Scientist: A lysine juts from one strand of this site, beside a largely nonpolar surface. The target is a YbaK/aminoacyl-tRNA synthetase-associated domain-containing protein from Gammaproteobacteria.

Its sequence is: MGSTTLSDEQVRFIESGVSISAASRDVRRVPSVSKVVACRVAADRRQVTILVDAAQAGQLLQDVAGSGSMAVVFCLPSSHRTLQLKGHDARQVPLADGDAELAERHRTAFADDLLPLGYALPFALATHGFQAERLRALSFTLSDLFEQTPGPNAGMRLEPEA

Our starting minibinder, the first parent, has 89 residues: SSSFEKVIKLLKKIPDDDEFKKLLENPELMRLLEKFIERREDEAEKALKKKGGKISEEEREEFRKLFIRLSVYELRALLYILQDMVEED

Here is the predicted structure of the unmutated complex.
Amino acid sequence: MGSTTLSDEQVRFIESGVSISAASRDVRRVPSVSKVVACRVAADRRQVTILVDAAQAGQLLQDVAGSGSMAVVFCLPSSHRTLQLKGHDARQVPLADGDAELAERHRTAFADDLLPLGYALPFALATHGFQAERLRALSFTLSDLFEQTPGPNAGMRLEPEA
Amino acid sequence: SSSFEKVIKLLKKIPDDDEFKKLLENPELMRLLEKFIERREDEAEKALKKKGGKISEEEREEFRKLFIRLSVYELRALLYILQDMVEED
Repeated sequence: MGSTTLSDEQVRFIESGVSISAASRDVRRVPSVSKVVACRVAADRRQVTILVDAAQAGQLLQDVAGSGSMAVVFCLPSSHRTLQLKGHDARQVPLADGDAELAERHRTAFADDLLPLGYALPFALATHGFQAERLRALSFTLSDLFEQTPGPNAGMRLEPEA
Repeated sequence: SSSFEKVIKLLKKIPDDDEFKKLLENPELMRLLEKFIERREDEAEKALKKKGGKISEEEREEFRKLFIRLSVYELRALLYILQDMVEED
């Protein structure tokens, strides 16, 4: 497997106020899913960390510990632009200083992106709640990148920047 | 009907290929998505109640419309990554 690196534009998209969801599987390929409340990308643009609320992500956390399998999808509601990341070495890592603030900034950015669509701010904020004491961090090395925007290119594997 | 049923009804209207339509027939995936939507809706309603004060029936209906619309494309994206998780490499 060659090295896979996000472009600067892809990092900006992933770290913006997009809707984020993740999936994993246990060793018998039984899947689990969770909402993701933030994402940060390391300076090498290959190591990706997502934040989840343990109250919603319990099964996902167990599956990641057992299989290391991770797929994450990022969707901007206003355009439906969708990007998918995959990793095979996912593991729980300690929270970094500032991760709770990162999740709140993401929640606010997501809600702000909904305002032009005509939705009131309290309702937009309510769709992405989390509790700081329940945050957990999952980190993985990017192995694959896919275009998933609805349309003729959906499912296309994107070429990595090396 | 539940929010999940409305989300699935709208999701079926999105033009997609036959492979995607087969995912909508997978009962294991549908059960997983239903639990996902129910949990997300429950947490959102709790957040609205914690803001305190009265929320009118009109405001609650607008929230539900927002929640359903946001969930349609989220579930579409989730179906693609769930397909990846259940299939052999």

How do they meet?

Colleague: Every structure and binding outcome here is computed rather than measured. The binder's helix 4 lies across the target's strands and neighbouring helices, with helix 3 alongside. That lysine, target Lys35, pairs with binder Glu74 and sits near binder Arg40.

Scientist: In the binder, does putting tyrosine in place of Arg40, threonine in place of Leu70 and lysine in place of Asp84 strengthen its hold?

Colleague: No, predicted binding stays roughly level, so we keep the parent. Thr70 leaves target Phe110 and Leu114 but hydrogen-bonds to target Tyr119. Losing the salt bridge to target Lys86 may be offset by less repulsion at target Lys35.

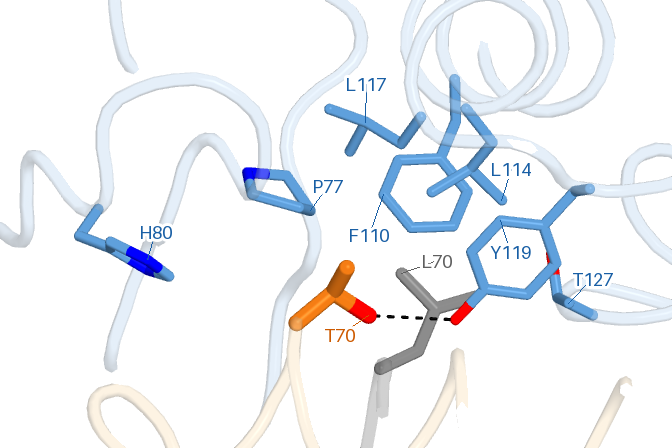
Threonine in place of Leu70 near target Phe110, Leu114 and Tyr119, with the old side chain gray, the new orange and the target's residues blue. In every panel, a dashed line is a polar contact in that particular model; the text counts only contacts that most of the models share.

Scientist: What is the expected outcome of tryptophan in place of both Glu28 and Val86, with threonine in place of Arg40?

Colleague: Probably diminished binding. Thr40 loses arginine's hydrogen bond to the backbone of target Thr127, and the tryptophans find no new partners: Trp28 makes no lasting contact, while Trp86 rests on target Pro31 as valine does.

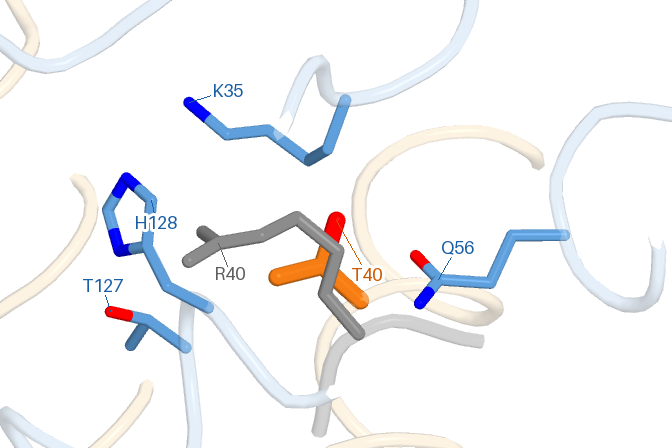
Threonine in place of Arg40, near target Lys35 and Thr127.

Scientist: What's the predicted effect of histidine in place of Phe36, glutamine in place of Arg40 and methionine in place of Ile81?

Colleague: Neutral. His36 still covers target Val33 and Ser34 and adds a hydrogen bond to target Ser21. Met81, nonpolar like isoleucine, stays on target Ala71 and Val73, which may explain the tolerance.

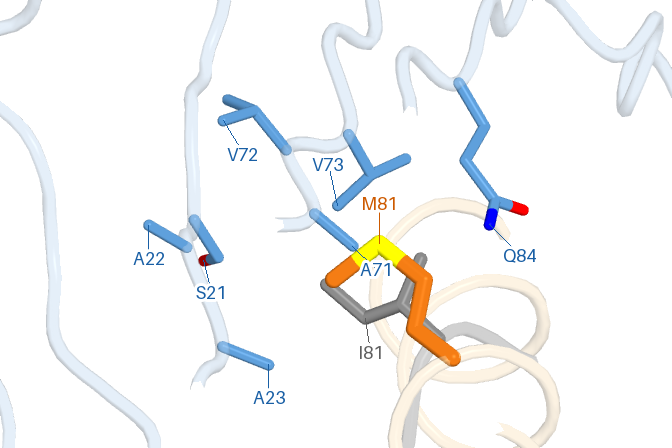
Methionine in place of Ile81, near target Ala71, Val73 and Gln84.

Scientist: Predict target engagement with valine in place of Leu32, leucine in place of Arg40 and asparagine in place of Asp89.

Colleague: Probably no change. Val32 only grazes target Pro31 and Val33, and the terminal salt bridge to target Arg25 goes. Removing positive charge beside target Lys35 may compensate.

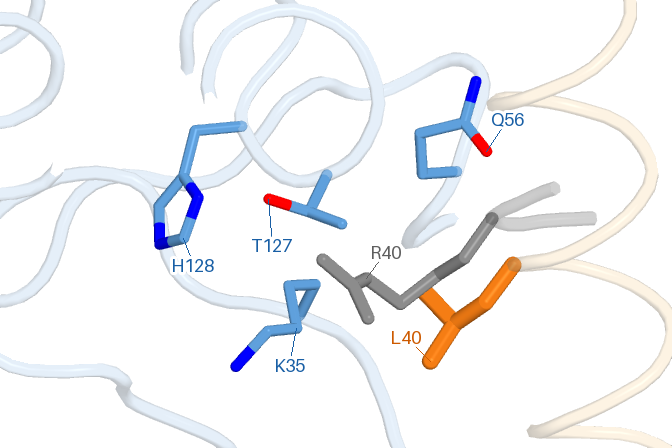
Leucine in place of Arg40, near target Lys35 and Thr127.

Scientist: Does the hold strengthen with leucine in place of Glu28, asparagine in place of Met85 and serine in place of Asp89?

Colleague: No, predicted binding gets far weaker. Met85 spans target Ala23, Ser24, Arg25, Met70 and Ala71, whereas polar Asn85 reaches only that arginine. Leu28 and Ser89 make no stable contact. Since the previous design tolerates losing Asp89, position 85 is the likelier cause.

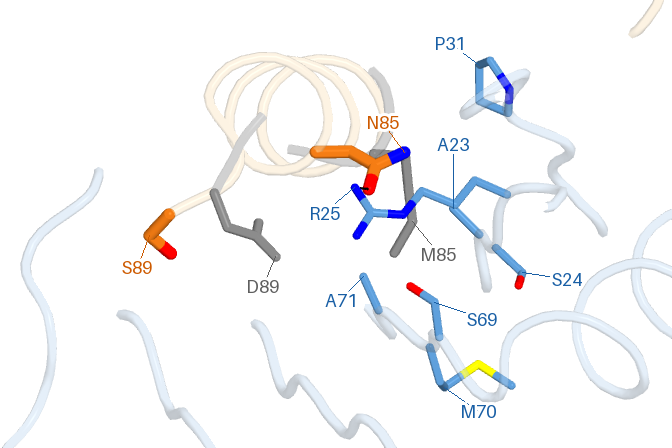
Asparagine in place of Met85 and serine in place of Asp89, near target Ala23, Arg25 and Ala71.

Scientist: What should we expect from histidine in place of Phe36, tyrosine in place of Phe63 and valine in place of Met85?

Colleague: Probably improved binding, and this design becomes the parent. Val85 keeps a compact nonpolar group against target Ala23, Ser24 and Arg25. Tyr63 stays on target Phe123, joined by binder Phe67, and His36 no longer leans on target Lys35. No single swap can take the credit.

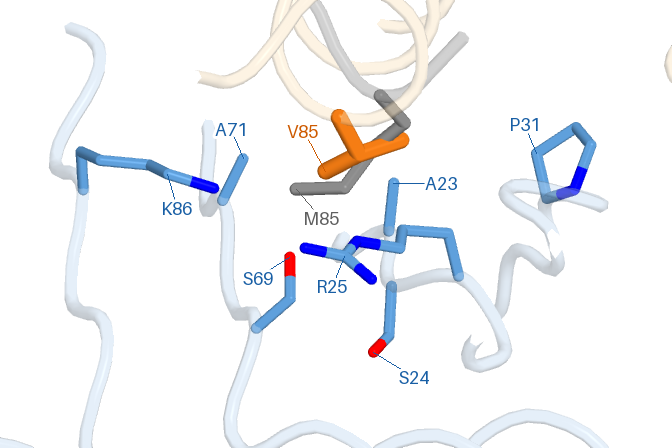
Valine in place of Met85, near target Ala23, Ser24 and Arg25.

Scientist: What's the modelled effect of isoleucine in place of Arg40, proline in place of Tyr73 and phenylalanine in place of Arg76?

Colleague: Negative. The arginines' hydrogen bonds to the target backbone at Thr127 and Gln148 disappear. Pro73 and Phe76 still touch target Pro150, but proline may strain helix 4.

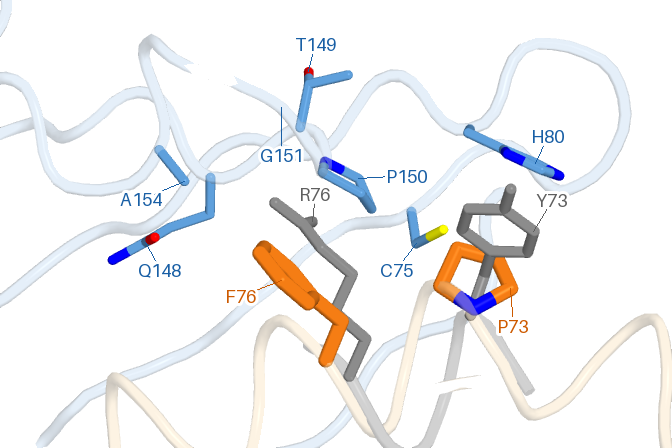
Phenylalanine in place of Arg76 and proline in place of Tyr73, near target His80, Gln148 and Pro150.

Scientist: Predict the consequence of leucine in place of Arg40, isoleucine in place of Leu66 and aspartate in place of Glu88.

Colleague: Probably weaker engagement. Ile66 loses target Phe123, and Leu40 loses the bond to target Thr127. In the binder's tail, the shorter Asp88 gives up target Lys86 and His88, though it gains a salt bridge to target Arg29.

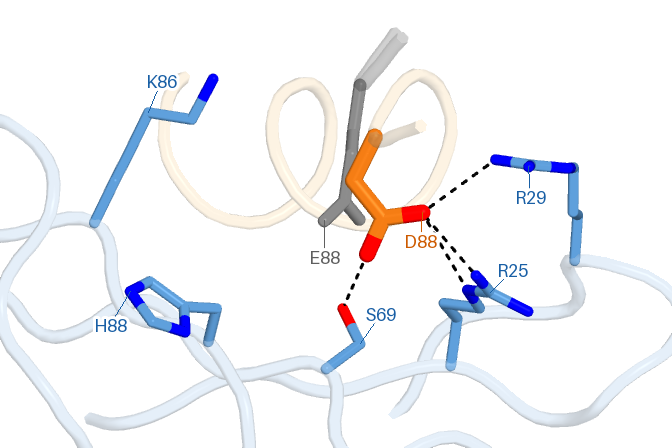
Aspartate in place of Glu88, near target Arg25, Arg29 and Lys86.

Scientist: Is the hold stronger with threonine in place of Arg40, phenylalanine in place of Arg69 and histidine in place of Tyr73?

Colleague: No, computed binding gets weaker. Phe69 adds nonpolar contact but cannot reproduce arginine's hydrogen bond to the backbone of target Leu117. Thr40 also drops a backbone bond, and His73's new bond to target His80 apparently does not compensate.

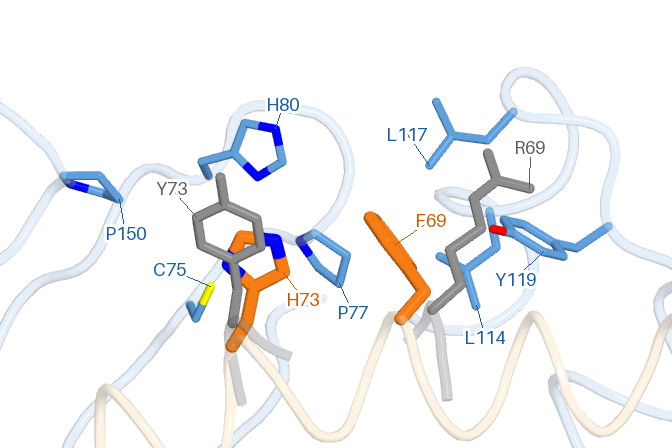
Phenylalanine in place of Arg69 and histidine in place of Tyr73, near target His80, Leu117 and Tyr119.

Scientist: What is the expected outcome of valine in place of Leu48, tyrosine in place of Arg64 and aspartate in place of Glu88?

Colleague: Probably diminished binding. The shorter Val48 no longer reaches target Pro122 and Ala126. Asp88 keeps its salt bridges but sits less snugly against target Lys86 and His88. Position 64 has no consistent target partner either way.

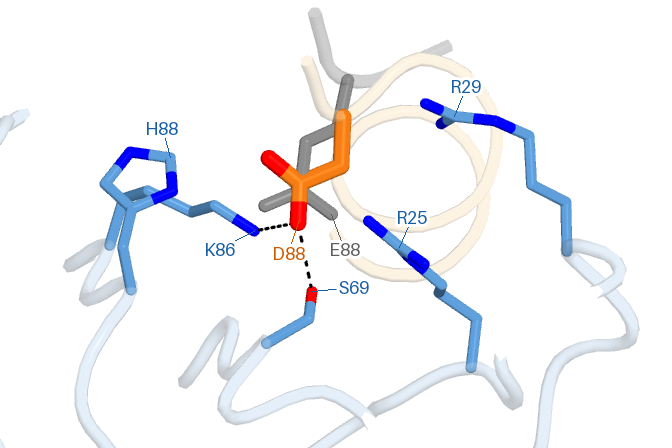
Aspartate in place of Glu88, near target Ser69, Lys86 and His88.

Scientist: What's the predicted effect of valine in place of both Leu32 and Leu78, with leucine in place of Tyr80?

Colleague: Positive, and all three carry into the new parent. Val32 loosens from target Pro31 and Val33, Val78 keeps target Val33 but leaves target Ser21, and Leu80 stays on target Gln148. Binder Ile14 now meets target Pro150, but the contacts do not clearly explain the gain.

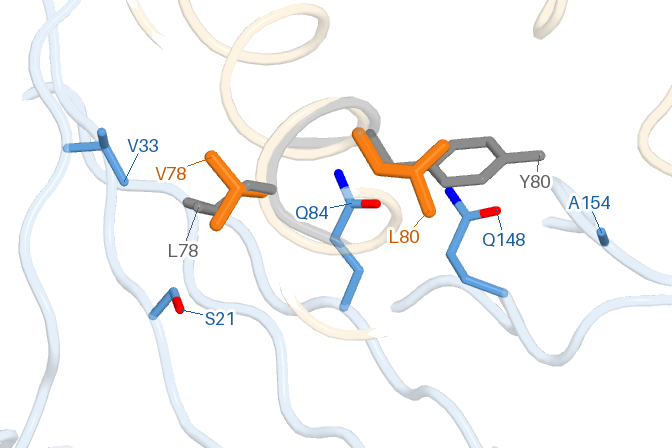
Valine in place of Leu78 and leucine in place of Tyr80, near target Ser21, Val33 and Gln148.

Scientist: Predict engagement with glutamate in place of Arg40, serine in place of Arg76 and asparagine in place of Val85.

Colleague: Probably much weaker, and the binder shifts position. Glu40 forms a salt bridge with target Lys35, but Ser76 lets go of target Gln148 and Pro150. Asn85 again abandons target Ala23 and Ser24, suggesting that spot prefers a nonpolar partner.

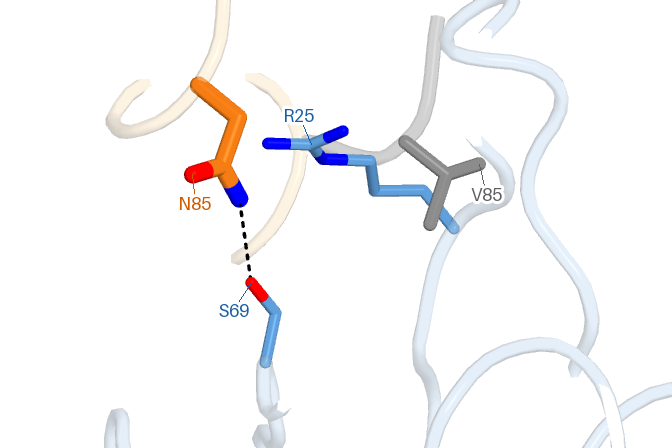
Asparagine in place of Val85 near target Arg25 and Ser69, with the parent overlaid on the new pose.

Scientist: Does binding strengthen with lysine in place of Glu19, leucine in place of Arg40 and glutamate in place of Leu70?

Colleague: No, it is predicted to weaken. Leu70 nestles among target Phe110, Leu114, Tyr119, Phe123 and Thr127, while Glu70 keeps only the tyrosine. Uncharged threonine is tolerated in an earlier design, so charge in this greasy patch may be the problem. Position 19 stays off the interface.

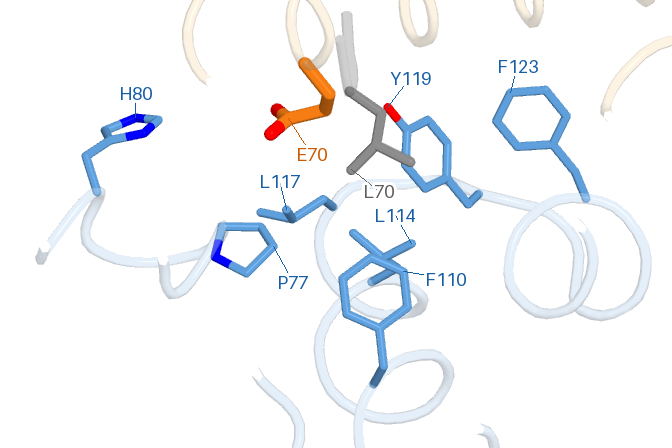
Glutamate in place of Leu70, near target Phe110, Leu114, Tyr119 and Phe123.

Scientist: What should we expect from glutamine in place of Glu43, isoleucine in place of Leu66 and tryptophan in place of Leu82?

Colleague: Probably greatly diminished binding. Gln43 and Ile66 keep their partners, while Trp82 retains target Pro31 but loses target Val33. Its ring may be too bulky, though these modest contact changes hardly explain so large a drop.

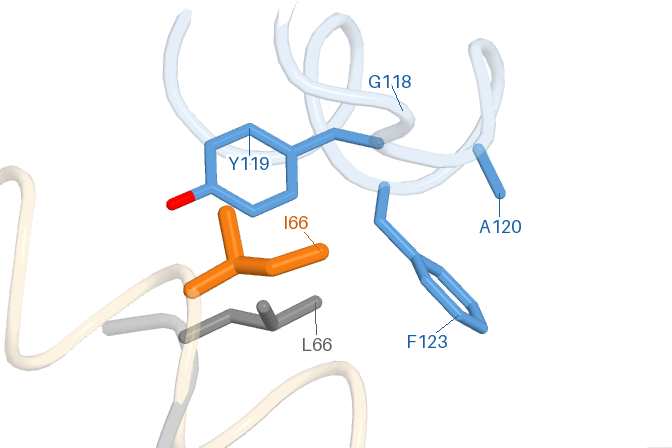
Isoleucine in place of Leu66, near target Tyr119 and Phe123.

Scientist: What's the computed effect of tryptophan in place of Arg69, valine in place of Arg76 and methionine in place of Leu80?

Colleague: Negative. Met80 preserves contact with target Gln148, but Trp69 and Val76 lose the hydrogen bonds to the target backbone at Leu117 and Gln148. Arginine's long reach and hydrogen-bond donors probably suit both spots.

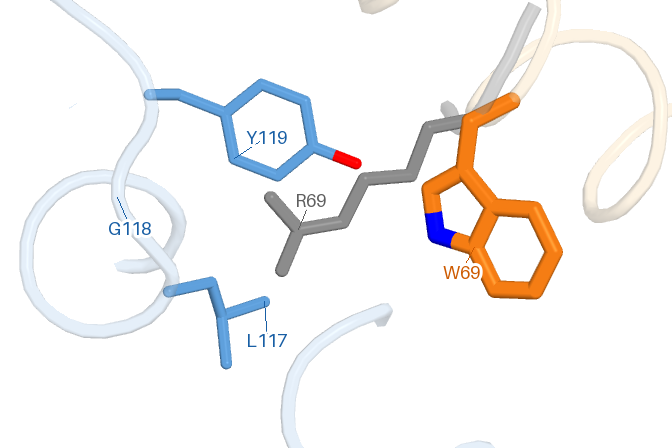
Tryptophan in place of Arg69, near target Leu117, Gly118 and Tyr119.

Scientist: Predict the consequence of leucine in place of Pro15, phenylalanine in place of Ala44 and lysine in place of Arg69.

Colleague: Probably weaker engagement, even though Phe44 settles against target Phe123 and Ala126. Lys69 misses the bond to target Leu117 and only brushes target Tyr119, suggesting charge alone is insufficient. Leu15 has no lasting target contact, but its loop neighbour Ile14 leaves target Pro150.

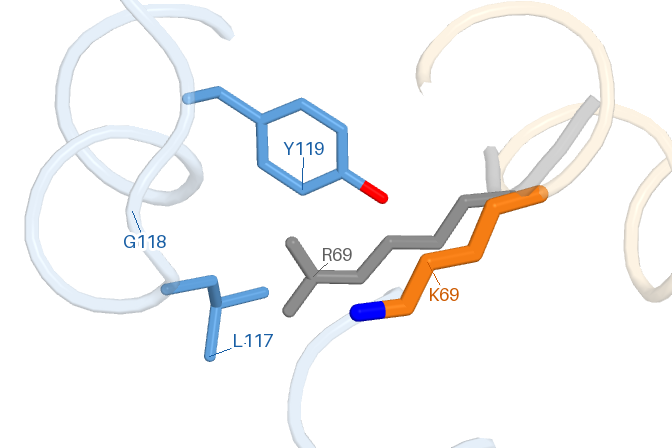
Lysine in place of Arg69, near target Leu117, Gly118 and Tyr119.

Scientist: Does the hold strengthen with histidine in place of Arg40, valine in place of Leu70 and lysine in place of Ile81?

Colleague: No, predicted binding gets far weaker. Ile81 covers the target strands from Ser21 to Ala23 and Ala71 to Val73. Lys81 keeps only target Gln84, probably because burying a charge there is costly. Val70 also loses target Tyr119 and Phe123, and His40 lacks the bond to target Thr127.

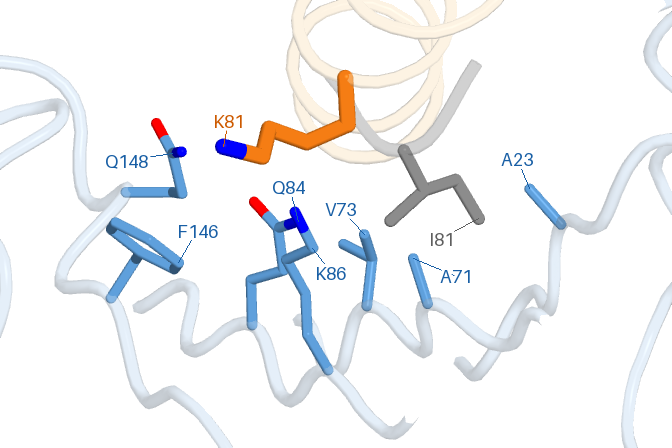
Lysine in place of Ile81, near target Ala23, Ala71, Val73 and Gln84.

Scientist: Which design is best overall?

Colleague: The current parent, with a confidently modelled interface and far better predicted binding than the start. It carries His36, Tyr63 and Val85 from one design, plus Val32, Val78 and Leu80 from another.

Its sequence is: SSSFEKVIKLLKKIPDDDEFKKLLENPELMRVLEKHIERREDEAEKALKKKGGKISEEEREEYRKLFIRLSVYELRAVLLILQDVVEED

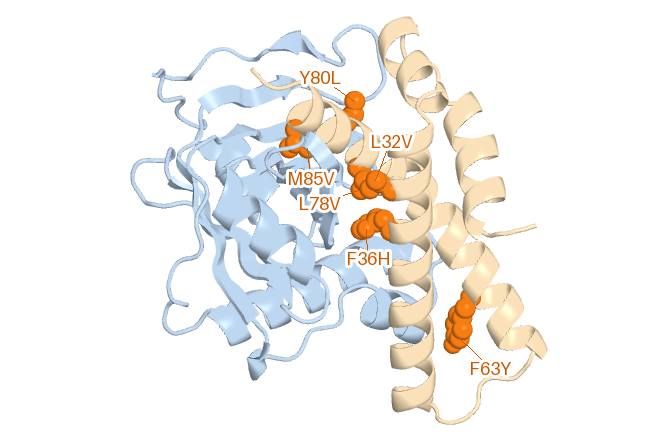
The whole final complex, with the target pale blue, the binder pale orange and side chains that differ from the start as orange spheres.

Scientist: So what does this target want from a binder?

Colleague: The swaps come in groups, so each preference is an inference. The predictions favor a nonpolar face on helix 4: isoleucine or methionine at 81, leucine at 82 and valine or methionine at 85 over the target's strands, with Leu66 and Leu70 against its aromatic patch. On helix 3, they favor leucine's reach at 48.

Around that core, they favor Arg69 and Arg76 for bonding to the target backbone, and Glu88 reaching target Arg25 and Lys86. Glu74 pairs with target Lys35, though no swap tests it. Arg40 is sometimes replaceable, but no design that removes it comes out ahead.

They disfavor charge at binder positions 70 and 81, asparagine at 85, tryptophan at 82, isoleucine at 66 and proline at 73.